# Binding the strand surface of a DUF7336 protein

How does a helical binder grip a surface where nonpolar and aromatic side chains lie among polar groups and exposed backbone? Covering the greasy parts releases water, but each polar group buried along with them needs a new partner. This site belongs to a DUF7336 domain-containing protein from Gammaproteobacteria, and the binder is an 82-residue minibinder. Every structure and binding effect here is computed, not measured.

Target sequence: MQKVYYLHHTRDKGTEYEDDKKIGTFGSYQLAEDAINRIKDKPGFIDYPNDFYIDEYIIDKDYWTDGFSD

Starting binder: SSREKMKQVLLQSMSETLNFMEKGVPPTPANAQKIVNFFDQQVKKVGLPEKVAEKTRKQLEKVAKDGDYNKILNFLFDALMQ

The predicted pose of the binder on its target:
């Protein structure tokens, strides 16, 4: 079972000021975490350390389904 | 439909990229080009007209020139999400 790991940063989630930034798509959880560690102290991220999210997407069999939306 | 066929091609190409990464295939432009070739093979396999896939193929080939599987994976995922 193959997965990709979608890293994004969502500031002010659920408000009219919500700001979602795509950071990248990675082949492992560790690679996504490494990317967080490289950018967490940069402007735009340093004040919002708890707003990083890593979403898993399964590559196989049922291809693109609604399961990816959550 | 052509949309469903394109999504299948993109998913298979992402899977092949992950296979290369798992096997430790060196991230070079030549090896990344093999992913572009695989994309072309999947286009033919699923019956997607080459004209429909042309723009995506050209963009994938441009991304592959850096020899970086993470950039390829990111491109393929973005194309899948459009």
């Amino acid at each position: 079972m193959q997965k990709v790991y979608y890293l994004h940063h969502t500031r002010d989630k659920g408000t009219e000021y919500e700001d979602d930034k795509k950071i990248g798509t990675f082949g492992s959880y560790q690679l996504a975490e490494d990317a967080i560690n490289r950018i967490k102290d940069k402007p735009g991220f340093i004040d919002y350390p708890n707003d990083f999210y890593i979403d898993e997407y399964i590559i196989d069999k049922d291809y693109w389904t609604d399961g990816f939306s959550d | 439909s052509s949309r469903e066929k394109m999504k299948q091609v993109l998913l298979q190409s992402m899977s092949e990229t992950l296979n290369f990464m798992e096997k430790g295939v060196p991230p070079t432009p030549a090896n990344a080009q093999k992913i572009v070739n695989f994309f072309d093979q999947q286009v033919k396999k699923v019956g997607l007209p080459e004209k429909v896939a042309e723009k995506t193929r050209k963009q994938l080939e441009k991304v592959a020139k850096d020899g970086d599987y993470n950039k390829i994976l990111n491109f393929l995922f973005d194309a899948l999400m459009q």

The binder meets the target with helices 1 and 4. Target residues are always marked as such, and all others are the binder's. Each variant is made from, and compared with, the working design, meaning the best so far.

## E4H/M14Q/D78N

In helix 1, E4 makes no lasting contact, while M14 rests against target V4 and I59. In helix 4, D78 forms a salt bridge with target K22. Hypothetically, would E4H/M14Q/D78N make binding worse or better?

Far worse, the prediction says, with no reliable placement of the binder. A polar amide on a nonpolar patch is a plausible cause, though the other replacements may contribute.

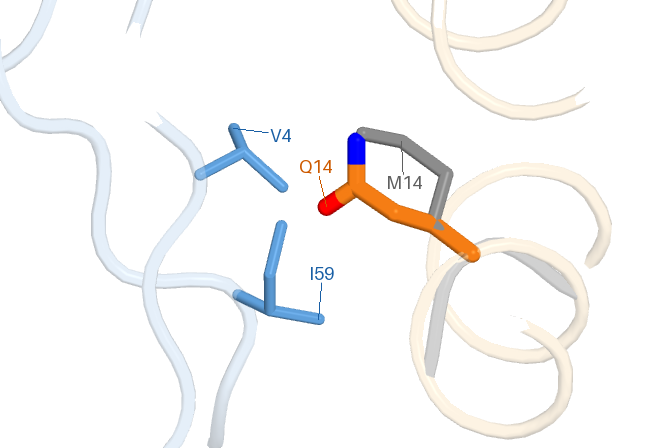
M14Q overlaid on the earlier pose near target V4 and I59, with the old side chain gray, the new one orange and target residues blue. Dashes in these pictures mark polar contacts in a single prediction; the text follows the consensus of the predictions, so the two can differ.

## E4N/L10P

Neither E4 nor L10, both in helix 1, touches the target consistently. Is the effect of E4N/L10P on affinity positive, negative or null?

It is predicted to be positive, and this becomes the working design. N4 lies against target T65 and D66, and N70 gains contact with target F26. The added surface may help. Proline usually disturbs a helix, and P10 has no steady target contact to clarify its role.

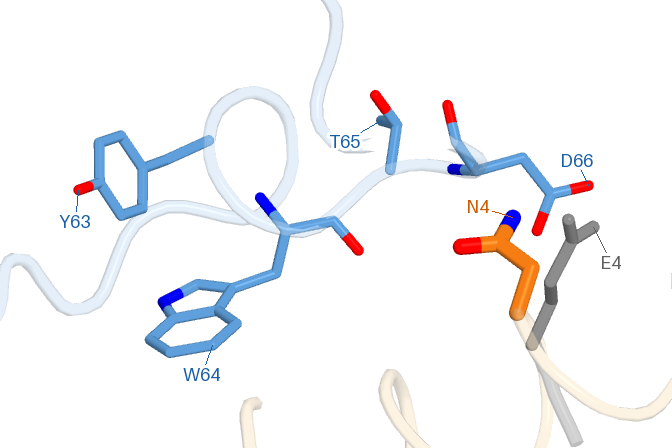
E4N with target Y63, W64, T65 and D66.

## Q12A/V25I/N74T

Q12 in helix 1 grazes target K61, loop residue V25 has no regular partner, and N74 in helix 4 hydrogen-bonds to target T25. In the model, does Q12A/V25I/N74T tighten or loosen the complex?

It tightens the modelled complex greatly, and all three replacements carry forward. T74 sits against target G24 and hydrogen-bonds to the backbone of target T25. L73 also reaches target T25, while the D78 salt bridge disappears. Threonine's hydroxyl and methyl groups may suit a close approach to this strand, although its effect is not isolated.

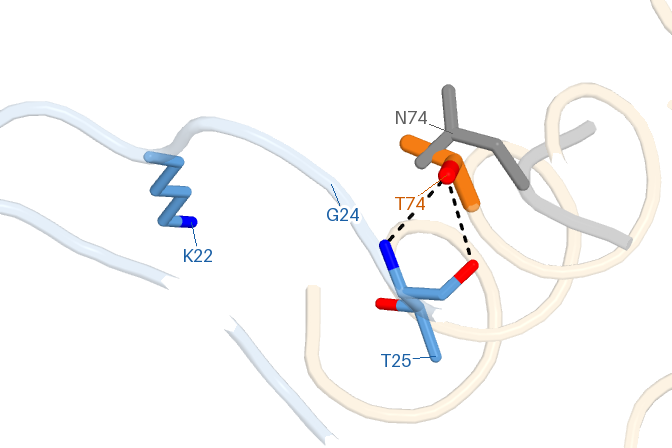
N74T with target K22, G24 and T25.

## N19D/N37D

N19 in helix 1 hydrogen-bonds to target Q2, while N37 in helix 2 makes no lasting contact. Would you expect N19D/N37D to destabilise the complex?

Yes, severe destabilisation is predicted, with no dependable bound arrangement. Aspartate lacks asparagine's side-chain hydrogen-bond donor and adds charge, which may spoil the pairing with target Q2. N37D could also matter.

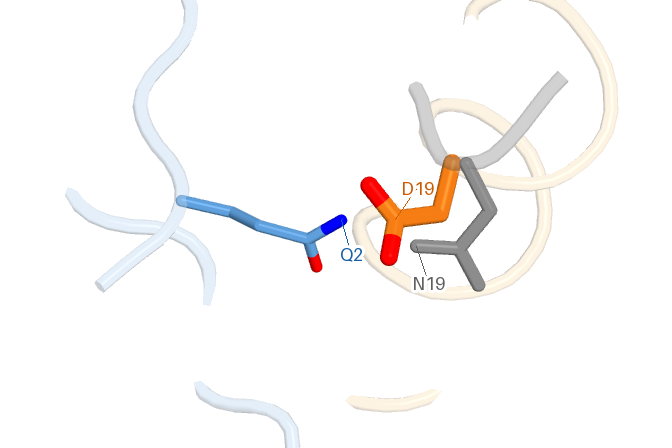
N19D overlaid on the earlier pose near target Q2.

## S15Y/N70F

S15 in helix 1 hydrogen-bonds to target Q2 through both backbone and side chain. N70 in helix 4 touches target F26. Compared with the working design, does S15Y/N70F improve binding?

No, predicted binding declines sharply, and the binder's position becomes uncertain. Either ring may be too bulky for a spot held by a small polar residue.

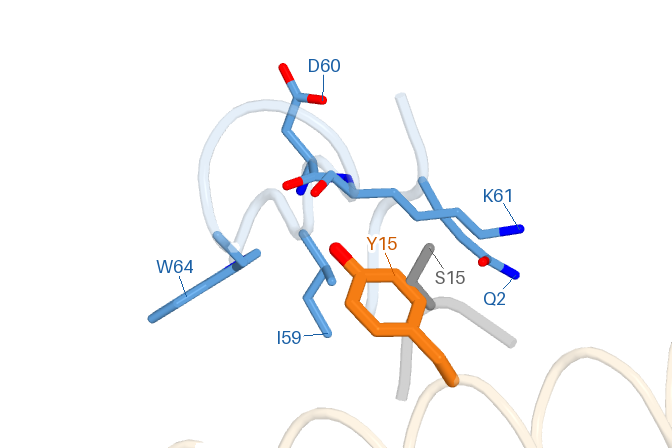
S15Y with target Q2, I59, D60, K61 and W64.

## E50D/T74S

E50 in helix 3 has no steady target partner, while T74 meets target G24 and T25. Is E50D/T74S worth synthesizing for tighter binding?

Probably not, since computed binding looks about the same, and the working design stays. S74 keeps the bond to the target T25 backbone but loses the contact with target G24. N4 gains hydrogen bonds to target D66 and the backbone of target F68. The hydroxyl at 74 seems more important than the methyl, unless those new bonds mask a loss.

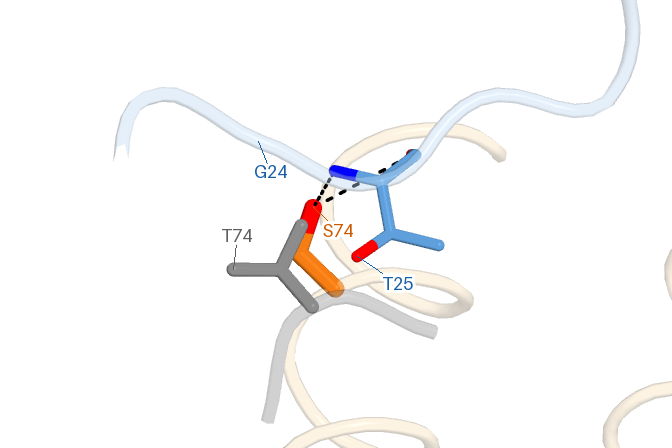
T74S with target G24 and T25.

## N70S/F77L

In helix 4, N70 touches target F26, and F77 nestles among target V4, Y6, T25 and Y57. Would N70S/F77L make a worse binder or a better one?

A far worse one is predicted, with no convincing docking. Leucine is nonpolar but probably cannot match the ring's broad contact. Shortening N70 may add to the loss.

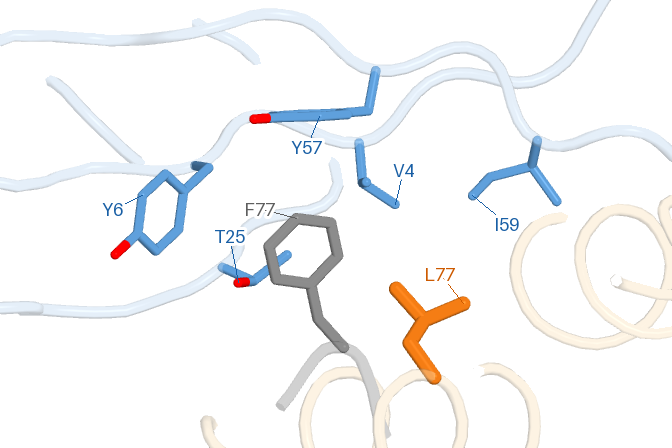
F77L overlaid on the earlier pose near target V4, Y6, T25, Y57 and I59.

## L11Q/K51A/T74S

L11 in helix 1 leans on target I59 and D60, K51 in helix 3 has no regular contact, and T74 meets target G24 and T25. Is the effect of L11Q/K51A/T74S positive, negative or null?

The computed effect is strongly negative, leaving the complex poorly defined. Since T74S is tolerated alongside E50D, suspicion falls on the polar glutamine beside target I59, without clearing K51A.

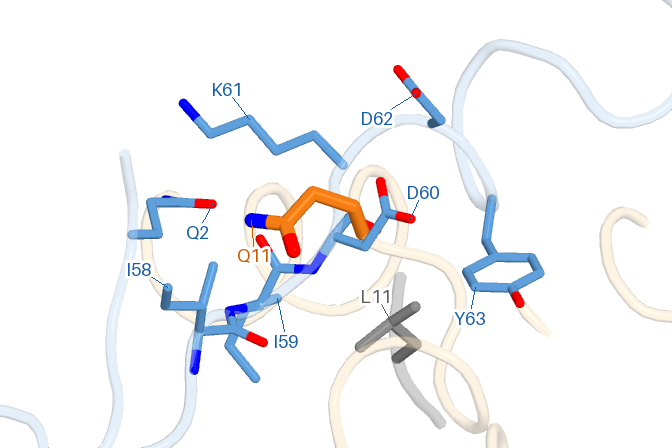
L11Q overlaid on the earlier pose near target Q2 and I58 through Y63.

## L73T/F77I

In helix 4, L73 covers target T25 and F26, and F77 contacts target V4, Y6, T25 and Y57. Does L73T/F77I tighten or loosen the modelled complex?

It loosens the modelled complex greatly, and no trustworthy arrangement emerges. Both new side chains are smaller and branch near the backbone, so they may cover less target surface and weaken the helix.

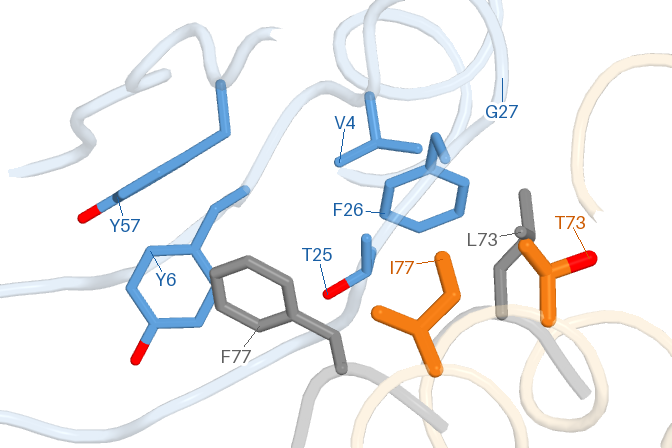
F77I and L73T overlaid on the earlier pose near target V4, Y6, T25, F26 and Y57.

## S15E/L73D/F77W

S15 bonds to target Q2, L73 covers target T25 and F26, and F77 occupies the patch around target Y6. Would you expect S15E/L73D/F77W to destabilise the complex?

Yes, a large loss of stability is predicted, and the binder finds no clear seat. Burying carboxylates is costly, and tryptophan may overfill the patch, but these causes cannot be separated.

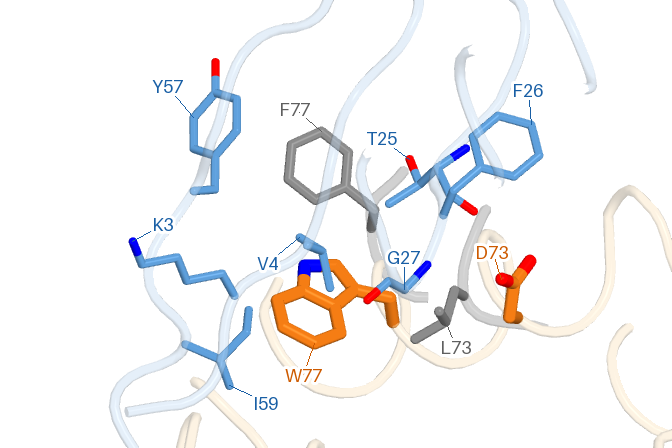
F77W and L73D overlaid on the earlier pose near target V4, T25, F26 and Y57.

## M21F/N70V

M21 in helix 1 brushes target G27 and L31, while N70 touches target F26. Does M21F/N70V improve on the working design?

No, computed binding falls steeply, with no reliable geometry. A rigid ring may crowd the interface edge, or valine may fit poorly at 70.

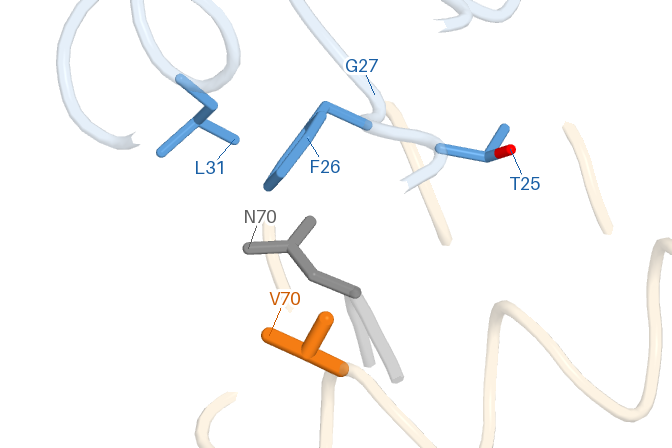
N70V overlaid on the earlier pose near target T25, F26, G27 and L31.

## A12L/S15Y/K45Y

A12 in helix 1 and K45 in helix 2 lack steady contacts, while S15 bonds to target Q2. Is A12L/S15Y/K45Y worth making for tighter binding?

No, it is expected to bind far worse. Y15 lies against target Q2, I59 and K61 and hydrogen-bonds to the target I59 backbone. Q8 meets target W64, which L12 also grazes. However, S15's and N19's bonds to target Q2 vanish, as does L73's contact with target T25. Tyrosine may win its contacts by disturbing more useful ones.

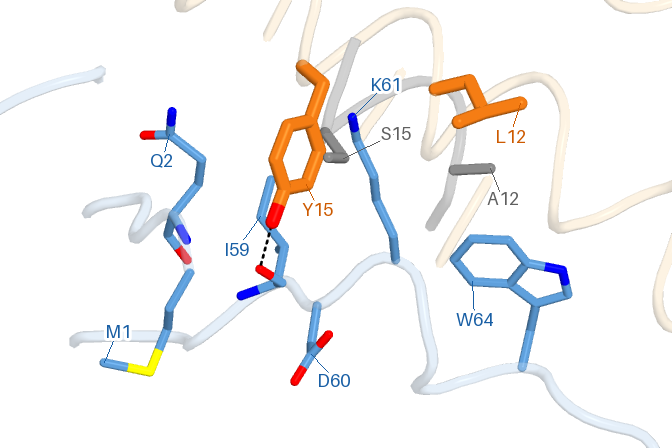
S15Y and A12L with target Q2, I59, K61 and W64.

## L11I/N19H/N70S

L11 contacts target I59 and D60, N19 bonds to target Q2, and N70 touches target F26. Hypothetically, would L11I/N19H/N70S make binding worse or better?

Far worse in the prediction, with the bound position unresolved. The replacements look mild, but each reshapes a contacting side chain, suggesting that geometry matters as well as polarity.

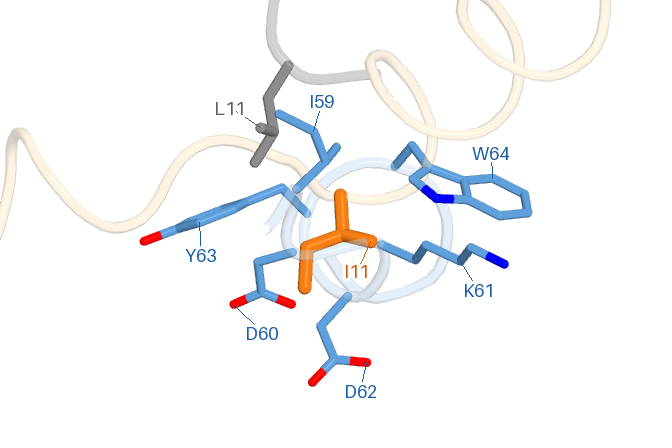
L11I overlaid on the earlier pose near target I59 through W64.

## L11N/A12W/M21Q

Along helix 1, L11 contacts target I59 and D60, A12 has no regular partner, and M21 skims target G27 and L31. Is the effect of L11N/A12W/M21Q on affinity positive, negative or null?

The predicted effect is negative. N11 hydrogen-bonds to the target D60 backbone, W12 brushes target K61 and D62, and Q21 keeps methionine's faint contacts. The binder shifts and M14 leaves target V4, so the new bond apparently fails to repay the lost nonpolar contact.

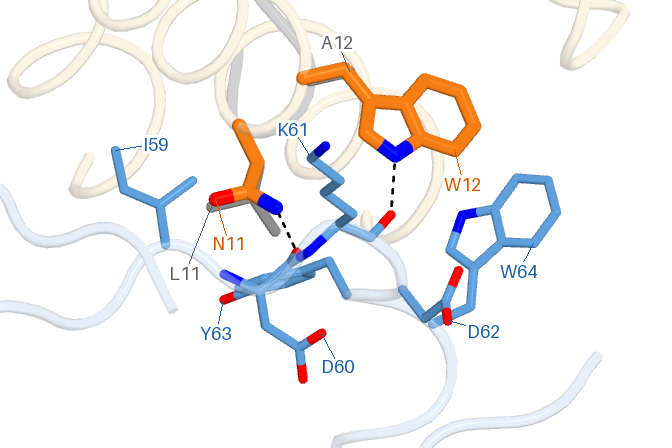
L11N and A12W with target I59 through W64.

## L11M/F77R

L11 rests on target I59 and D60, and F77 on target V4, Y6, T25 and Y57. In the model, does L11M/F77R tighten or loosen the complex?

The modelled complex loosens greatly and has no settled structure. Arginine's charge probably suits this largely nonpolar patch poorly, though L11M may share the blame.

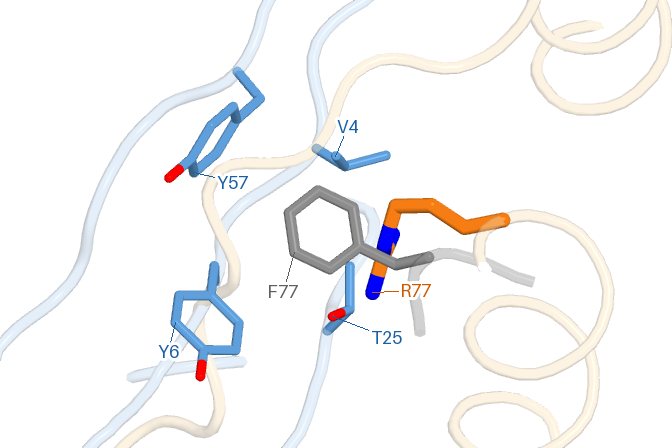
F77R overlaid on the earlier pose near target V4, Y6, T25 and Y57.

## N37D/K45A/T74N

N37 and K45 in helix 2 make no lasting contacts, while T74 meets target G24 and the target T25 backbone. Would you expect N37D/K45A/T74N to destabilise the complex?

Yes, strong destabilisation is predicted. N74 hydrogen-bonds to target K22 and T25, and D78 regains its salt bridge with target K22. These links seem a poor exchange for threonine's close fit, although the helix 2 replacements also alter charge and may contribute.

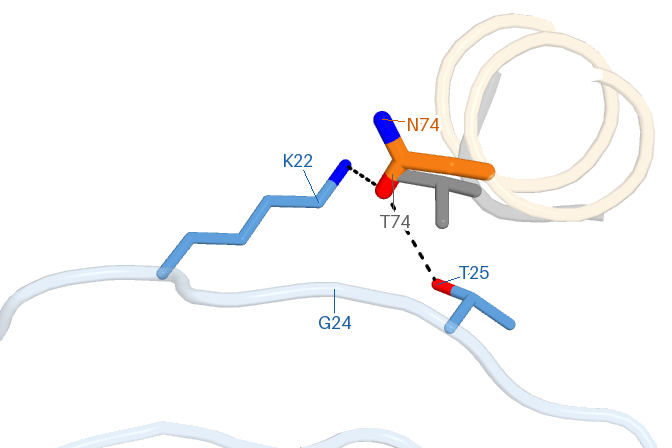
T74N with target K22, G24 and T25.

## What the target asks of a binder

The best design overall carries E4N/L10P/Q12A/V25I/N74T. It is predicted to bind far better than the start, with a confidently modelled interface.

Final binder: SSRNKMKQVPLASMSETLNFMEKGIPPTPANAQKIVNFFDQQVKKVGLPEKVAEKTRKQLEKVAKDGDYNKILTFLFDALMQ

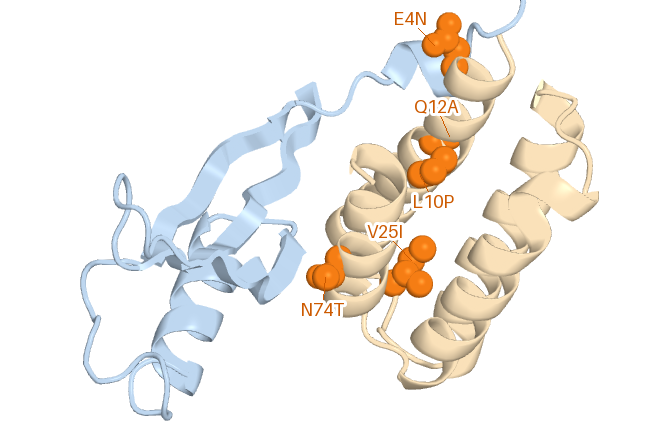
The final complex, with the target pale blue, the binder pale orange and side chains that differ from the start as orange spheres.

On helix 1, the predictions favor nonpolar L11, M14 and L18 across target V4 and I59, with small S15 and neutral N19 hydrogen-bonding to target Q2. On helix 4, they favor phenylalanine at 77 against target V4, Y6, T25 and Y57, with L73 and N70 beside target F26. Position 74 does best with threonine or serine, bonded to the target T25 backbone.

Because the replacements come in groups, these preferences remain inferences. The predictions argue against polar or charged groups at the nonpolar contacts, bulk at 15, reshaping F77, and giving up the close fit at 74 for polar links to target K22.